Q: The target is the bacterial competence protein ComEA: MSTHLSVRRAVQVLICSLLPASVWAGPVDINSADAATIAKELQGIGLSKAQDIVEYREKNGAFKSADELRKIKGIGAKTLERNRVNIRMDSATAGARKGG

The starting antibody Fv, numbered sequentially along its heavy (H:) and light (L:) chains, is: VH: EVQLQQSGPELVQPGASVKISCKTSGYAFPTYKMHWVKQSHGKSLEWIGGISTFIGRTSYKQSFKDKATLTVDKSSSTAYMELNSLTSEDSAVYYCATYGFDYWGQGTLVTVSA VL: DILLTQSPAILSVSPGERVSFSCRASQSVDDDLHWFQQRINGSPRLLIEYADELASGIPSRFSGSGSGTDFTLTINSVESEDIADYYCQQDWDYPHTFGSGTKLEIK

Folding the sequences together gives this model.
């Protein structure tokens, strides 16, 4: 009995230490997330386009609306609409945070 | 309208370096990114890397990280690629292209004498 | 690296015929697949972007289709000025890659 429990605990510990801490999808804040996160969470946006999103906000400041993503080449209306429910802009000014 | 004018052909010896220029006109420089592409004789196109012309951030295909250096001069609206330690394998036509690849330079032939 | 495999290597057709160029990606590139024309001694010219969007200034006889891994460029009625090499290219992931090309010959 203890041998089976020990093997299961060892396998679980090994799996946890080999896997990323968070492997789940959810909405993404396009004003703060890195390119890898953006590419992971938004459909039709690969790593190259996600890097363009990050560079756009570095040059122009925080996105003011999801529609502003269309200024990035290759992000058209279809791509935007497909992702609209997952796009957040809670960090309207890069690096600025609300009290709380 | 939009034009990318590249520097002229280069004939060089092995071990030398060359610096290719790509002067832009017809739109506001800097744009988001300038790309560089290699085309060896009888072969397909190969992306070398790109440079964000406003920020200066570069990205390179791994095989070119020690071969190519991308820079920009905002004041002259000119992008540059320097190729170092040239060998016969570097003989090719090299292109600059705008973000989205919708405008290309005329190409610069680099010939490395054997 | 994402490999783009173009087939066939050579297409030989008569003026007015319909031709199709195939490009297959080694993994999904969604619709981030673009087509270029390169005439002899010329620079590449963007024809189709994002699988099916005709680039500015490109004649309507050119069209593109596909998504994911399988893509097609079509010339509805081939004209003599279409003699060129045709390349597909992806910018989904780094490094960006090009296919090996298909040469179009006009009889």
């Amino acid at each position: 009995m203890s041998t089976h429990l020990s093997v299961r605990r060892a396998v679980q510990v090994l799996i946890c230490s080999l896997l990323p801490a968070s492997v789940w999808a959810g909405p993404v804040d396009i004003n703060s997330a890195d390119a890898a996160t953006i590419a992971k969470e938004l459909q039709g946006i690969g790593l190259s386009k996600a890097q363009d999103i990050v560079e756009y906000r570095e040059k122009n400041g925080a996105f003011k609306s999801a529609d502003e993503l269309r200024k990035i080449k290759g992000i058209g209306a279809k791509t935007l609409e497909r992702n609209r429910v997952n796009i957040r802009m809670d960090s309207a000014t890069a690096g600025a945070r609300k009290g709380g | 309208e939009v034009q990318l004018q590249q520097s002229g052909p280069e004939l060089v010896q092995p071990g030398a370096s060359v610096k290719i220029s790509c002067k832009t006109s017809g739109y506001a420089f800097p744009t988001y990114k300038m790309h560089w592409v290699k085309q060896s004789h009888g072969k397909s196109l190969e992306w070398i890397g790109g440079i964000s012309t406003f920020i200066g951030r570069t990205s390179y295909k791994q095989s070119f990280k020690d071969k190519a250096t991308l820079t920009v001069d905002k004041s002259s609206s000119t992008a540059y690629m320097e190729l170092n330690s040239l060998t016969s394998e570097d003989s090719a036509v090299y292109y600059c292209a705008t973000y989205g690849f919708d405008y290309w330079g005329q190409g610069t032939l680099v010939t490395v004498s054997a | 690296d994402i490999l783009l495999t173009q087939s066939p290597a050579i297409l030989s057709v008569s003026p007015g015929e319909r031709v199709s160029f195939s490009c297959r990606a080694s993994q999904s590139v969604d619709d981030d697949l673009h087509w270029f024309q390169q005439r002899i001694n010329g620079s590449p010219r963007l024809l189709i972007e994002y699988a099916d969007e005709l680039a500015s200034g490109i004649p309507s006889r050119f069209s593109g289709s596909g998504s994911g891994t399988d893509f097609t460029l079509t010339i509805n009625s081939v004209e003599s000025e279409d003699i060129a090499d045709y390349y597909c290219q992806q910018d989904w992931d780094y490094p960006h890659t090009f296919g090996s090309g298909t040469k179009l010959e006009i009889k």

A: All structures and binding effects here are computed, and none has been tested experimentally.

Q: What does L:D30->I/L:Y50->W do in the first trial?

A: It ranks far worse than the start. Originally, L:D30 forms a salt bridge with target R82, while L:Y50 lies against target K73 and G74 and hydrogen-bonds to the G74 backbone. Isoleucine removes the charge and tryptophan the hydroxyl. Either loss could matter, but the variant cannot be placed reliably.

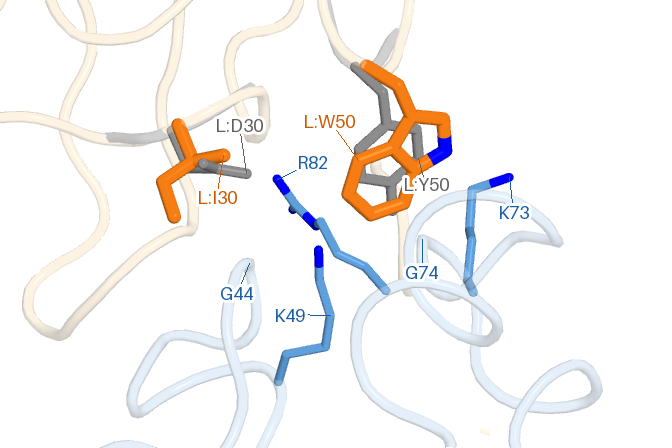
L:D30->I/L:Y50->W is overlaid on the earlier pose near target K73, G74 and R82, with old side chains gray, new ones orange and target residues blue. The close-ups each come from a single predicted structure, whose polar contacts are dashed; some don't hold up in repeat predictions, and the text doesn't count them.

Q: What about H:R57->Y/L:D30->Q/L:D93->Y/L:Y94->F?

A: Predicted binding is much weaker, and no dependable pose emerges. H:R57 in CDR-H2 pairs with target E55 and E58, so replacing it along with L:D30 removes salt bridges from both chains. That may explain the decline, although the CDR-L3 substitutions beside target L47 could contribute.

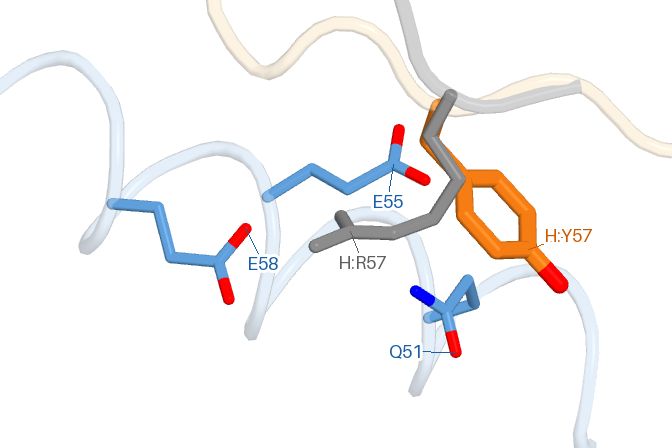
H:R57->Y is overlaid on the earlier pose beside target Q51, E55 and E58.

Q: How does H:Y32->R/H:F54->W/H:R57->Q/L:Y94->F fare?

A: The predicted effect is negative. H:R32 loses the tyrosine's contact with target Y56, and H:Q57 merely grazes target E58. H:W54 adds packing against target E58, and L:F94 against target Q51, but this apparently cannot make up for the lost contacts, salt bridges included.

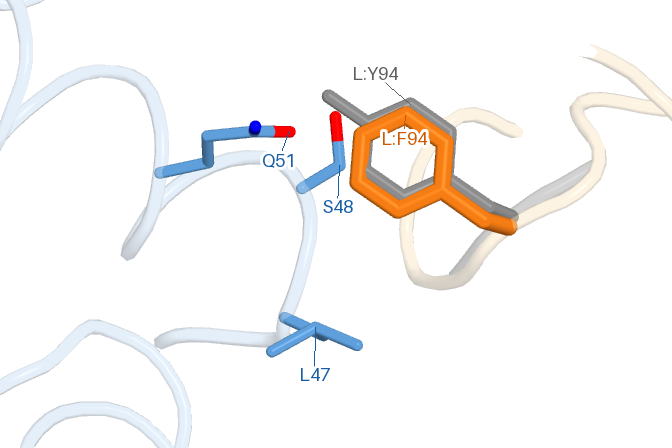
L:Y94->F is shown with target L47, S48 and Q51.

Q: And H:I55->A/H:G100->L?

A: This pair is computed to be highly unfavorable. H:I55 rests against target E55, and alanine offers less surface for that contact. H:G100 in CDR-H3 just reaches target K73, where leucine might crowd the interface or strain the loop. Without a trustworthy pose, both explanations are tentative.

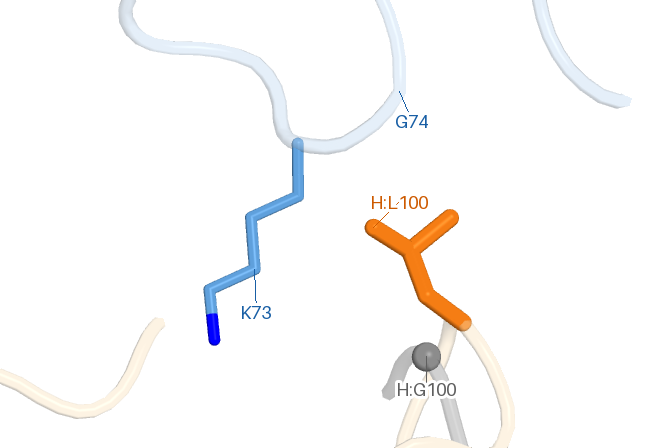
H:G100->L appears near target K73 and G74.

Q: What happens with H:F54->W/L:Y94->H?

A: It is predicted to weaken binding greatly, leaving the placement uncertain. H:F54 normally contacts target K59, and L:Y94 covers target L47 and S48. Both replacements are aromatic, so simply retaining rings at these positions seems insufficient.

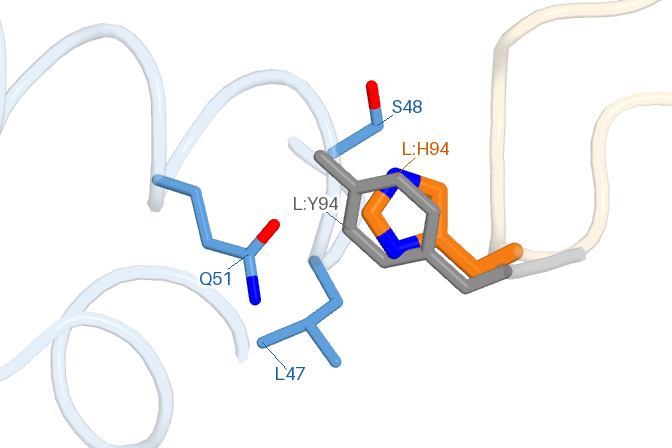
L:Y94->H is drawn beside target L47, S48 and Q51.

Q: What does H:T31->S/H:S52->N give?

A: It ranks better and becomes the incumbent, the design that subsequent substitutions build on. H:S52 hardly reaches target E55, whereas the longer asparagine lies against it and forms a hydrogen bond, a natural pairing of amide and carboxylate. H:S31 only brushes target K59, so H:N52 is the likelier contributor, though the trial does not separate them.

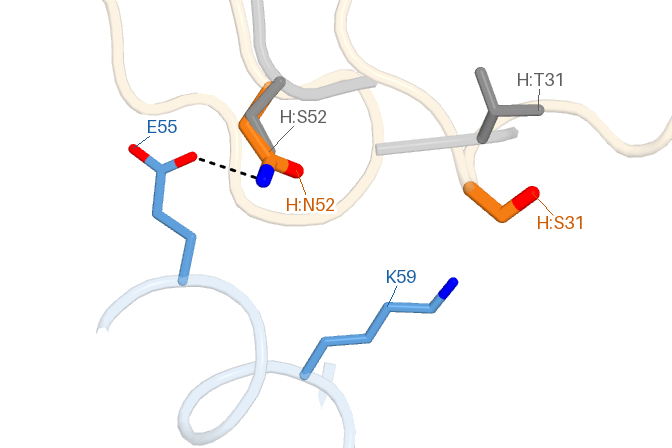
H:T31->S/H:S52->N is shown with target E55 and K59.

Q: How about H:R57->S/L:D32->N?

A: The predicted effect is strongly negative, with no reliable pose. In the incumbent, H:R57 lies along target E55 and pairs with E58, while L:D32 pairs with target K49. Neutral replacements cannot preserve either salt bridge, suggesting that polarity alone is a poor substitute for complementary charge.

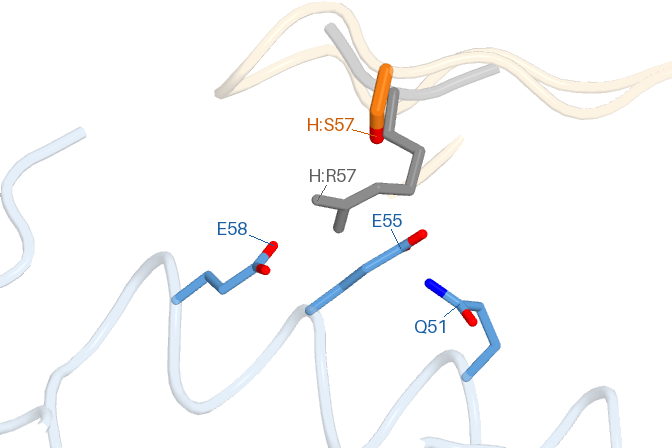
H:R57->S is overlaid on the earlier pose near target Q51, E55 and E58.

Q: And L:D93->L/L:Y94->W?

A: It ranks far worse. L:D93 only skims target L47 and S48, but L:Y94 sits against both and against target Q51. Tryptophan may be too bulky there, or leucine may disturb the loop; the modelled complex is too uncertain to tell.

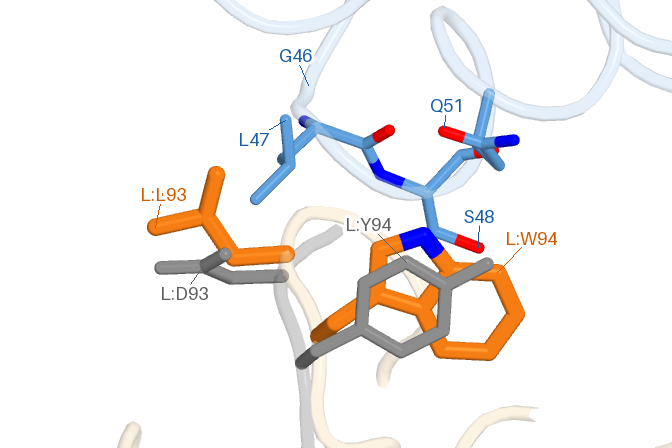
L:D93->L/L:Y94->W is overlaid on the earlier pose by target G46, L47, S48 and Q51.

Q: What comes of L:D32->P/L:W92->I?

A: Predicted binding is much weaker, and the pose shifts. L:W92 spreads over the target's G44, I45 and G46 loop and makes backbone-to-backbone hydrogen bonds with target L47 and S48. Glycines leave backbone accessible, which probably suits a broad, flat ring. L:I92 has only a glancing contact with target K49, while L:P32 trades the K49 salt bridge for packing against target G74.

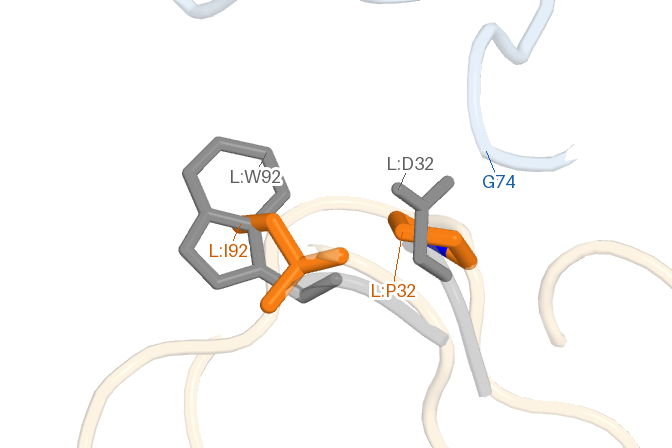
L:D32->P/L:W92->I is shown near target G74, with the old binder overlaid on the new pose.

Q: How does L:D30->Q/L:E49->Q/L:Y50->A/L:Y94->R compare?

A: It is computed to be very unfavorable and yields no convincing pose. The glutamines remove charges paired with target R82 and K73, alanine removes the ring against target K73 and G74, and arginine brings charge beside the target's hydrophobic L47. Any of these could contribute.

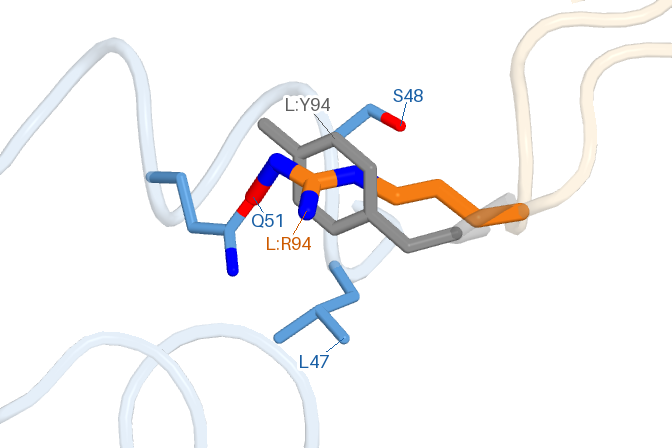
L:Y94->R appears with target L47, S48 and Q51.

Q: What about H:Y99->K/L:Y94->T?

A: This is predicted to weaken binding sharply. H:Y99 hydrogen-bonds to target D52 and lies against both D52 and K73. Lysine might be repelled by target K73, and L:T94 offers less packing surface than tyrosine, but the new contacts cannot be established.

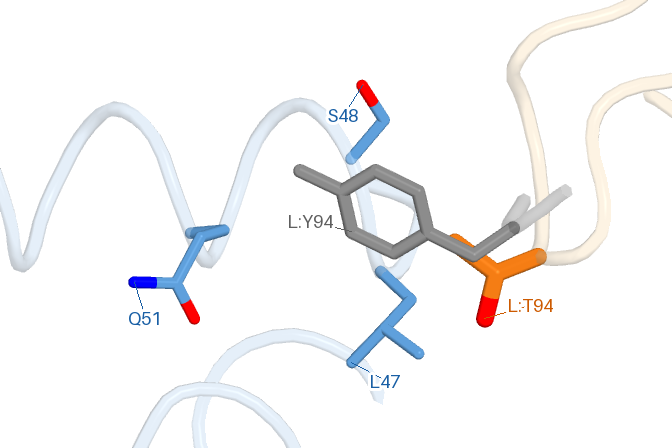
L:Y94->T is drawn near target L47, S48 and Q51.

Q: And H:A28->D/H:Y32->H?

A: Predicted binding is essentially unchanged, so the incumbent stays. Neither CDR-H1 position holds a consistent target contact before or after. Elsewhere, the salt bridge from L:D30 to target R82 disappears, hinting that it is dispensable.

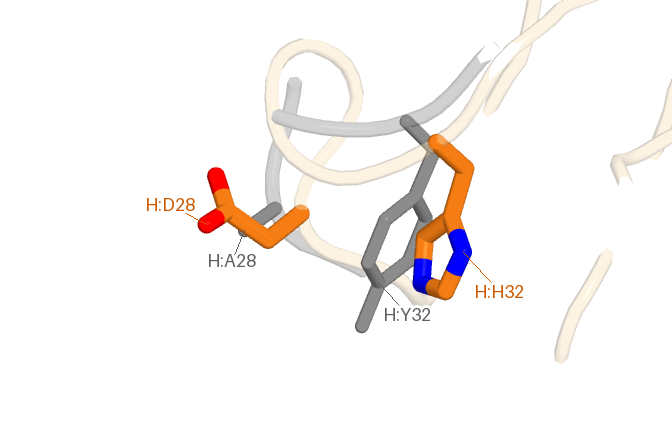
H:A28->D/H:Y32->H is shown with no target residue close enough to draw.

Q: What does L:D30->Y/L:Y50->Q do?

A: It ranks about the same and is not kept. L:Y30 exchanges the target R82 salt bridge for packing against target Q43 and G44. L:Q50 loses contact with target K73 but stays against G74 and hydrogen-bonds to its backbone. Meanwhile, H:Y99 gains a hydrogen bond to the target K73 backbone, and H:I55 loses its packing against target E55. Gains and losses seem to cancel.

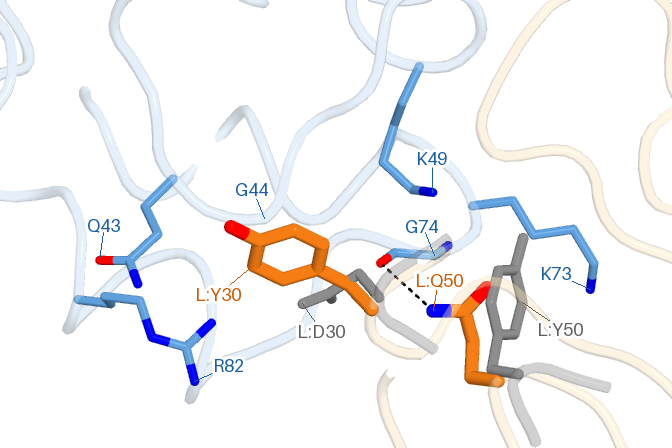
L:D30->Y/L:Y50->Q appears with target Q43, G44, K73, G74 and R82.

Q: How does H:F54->A/H:F101->Y fare?

A: The predicted effect is positive, making this the incumbent. H:A54 still contacts target K59, so that contact needs no ring. H:Y101, like the phenylalanine, has no persistent target contact. L:Y50 regains its hydrogen bond to the target G74 backbone, perhaps through a subtle repositioning, but contacts at the substituted sites do not explain the gain.

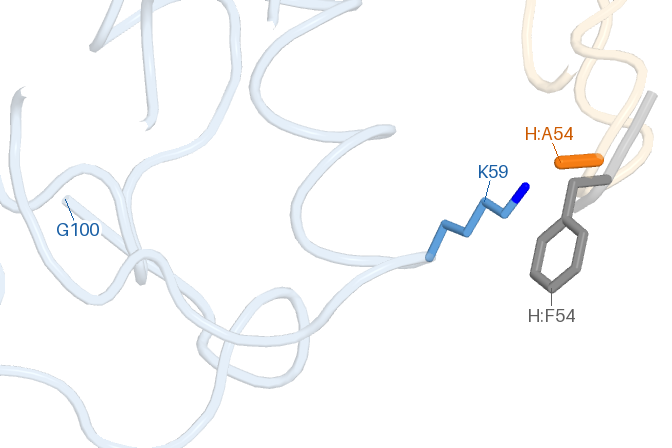
H:F54->A is shown beside target K59.

Q: What happens with L:Y50->L/L:H96->K?

A: It ranks much worse. L:L50 still meets target G74 but loses the backbone hydrogen bond and the target K73 contact. The glutamine tolerated earlier makes that bond, which leucine's side chain cannot. L:K96 preserves histidine's hydrogen bond to target S48, although its added charge may carry a cost.

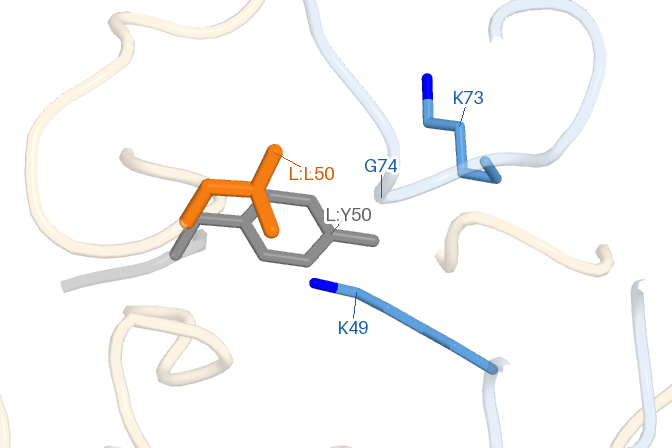
L:Y50->L is drawn with target K49, K73 and G74.

Q: And H:A28->D/H:P30->T/H:T53->P/L:D30->S?

A: This set is predicted to strengthen binding and becomes the incumbent. Unlike the proline, H:T30 engages target K59, hydrogen-bonding through both backbone and side chain. H:D28 and H:P53 make no lasting target contact, and L:S30 just grazes target G44. H:Y99 gives up its target D52 contacts for a backbone hydrogen bond to target K73, which L:Y50 no longer rests against. H:T30 plausibly drives the gain, but its effect is not isolated.

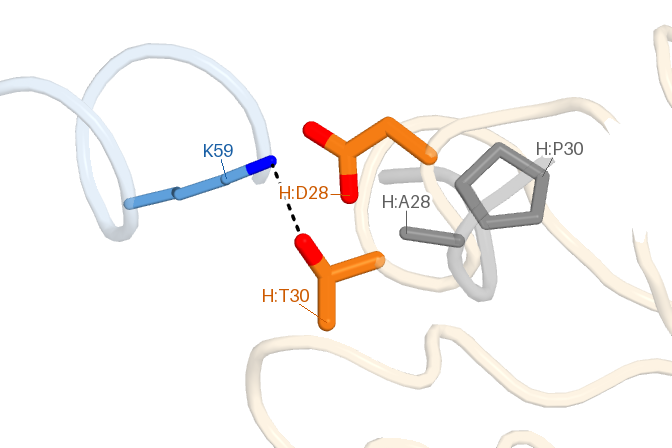
H:A28->D/H:P30->T appears with target K59.

Q: What does L:Y94->E/L:H96->F give?

A: The predicted effect is strongly negative, and no credible pose results. Glutamate replaces the ring covering target L47 and S48 with a charge, and phenylalanine cannot reproduce the hydrogen bond from L:H96 to target S48. Both may loosen the hold of CDR-L3 on this helix.

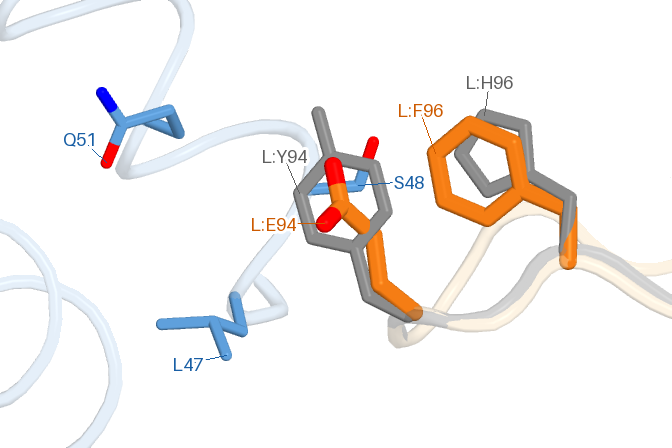
L:Y94->E/L:H96->F is overlaid on the earlier pose beside target L47, S48 and Q51.

Q: Which design ranks best overall?

A: The incumbent carrying H:A28->D/H:P30->T/H:T31->S/H:S52->N/H:T53->P/H:F54->A/H:F101->Y/L:D30->S ranks far better than the start, with a confidently predicted interface.

Its sequence is: VH: EVQLQQSGPELVQPGASVKISCKTSGYDFTSYKMHWVKQSHGKSLEWIGGINPAIGRTSYKQSFKDKATLTVDKSSSTAYMELNSLTSEDSAVYYCATYGYDYWGQGTLVTVSA VL: DILLTQSPAILSVSPGERVSFSCRASQSVSDDLHWFQQRINGSPRLLIEYADELASGIPSRFSGSGSGTDFTLTINSVESEDIADYYCQQDWDYPHTFGSGTKLEIK

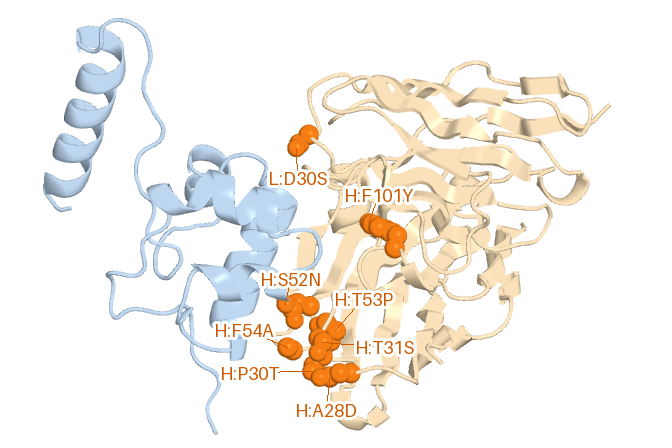
The whole final complex shows the target in pale blue and the binder in pale orange, with side chains that differ from the start as orange spheres.

Q: What does this target want from a binder?

A: The predictions favor complementary charges: H:K33 and H:R57 facing the target's acidic D52, E55 and E58, and H:D102 and L:E49 facing target K73. They also favor compact hydrogen-bonding residues, H:N52 at target E55 and H:T30 at target K59. Nearby, H:I55 supplies nonpolar packing and the small H:A54 suffices, while H:Y99 lies against target K73.

On the light chain, they favor the broad L:W92 ring over the target's glycine-rich loop, L:Y94 against target L47 and S48, and L:H96 hydrogen-bonding to S48. Beside target G74, L:Y50 or a polar glutamine appears acceptable, and L:D30 need not stay acidic.

They argue against neutralizing H:R57 or L:D32 and against replacing L:W92, L:Y94, L:H96 or H:Y99. Every trial doing so ranks worse, although each combines substitutions, so the individual costs remain inferred.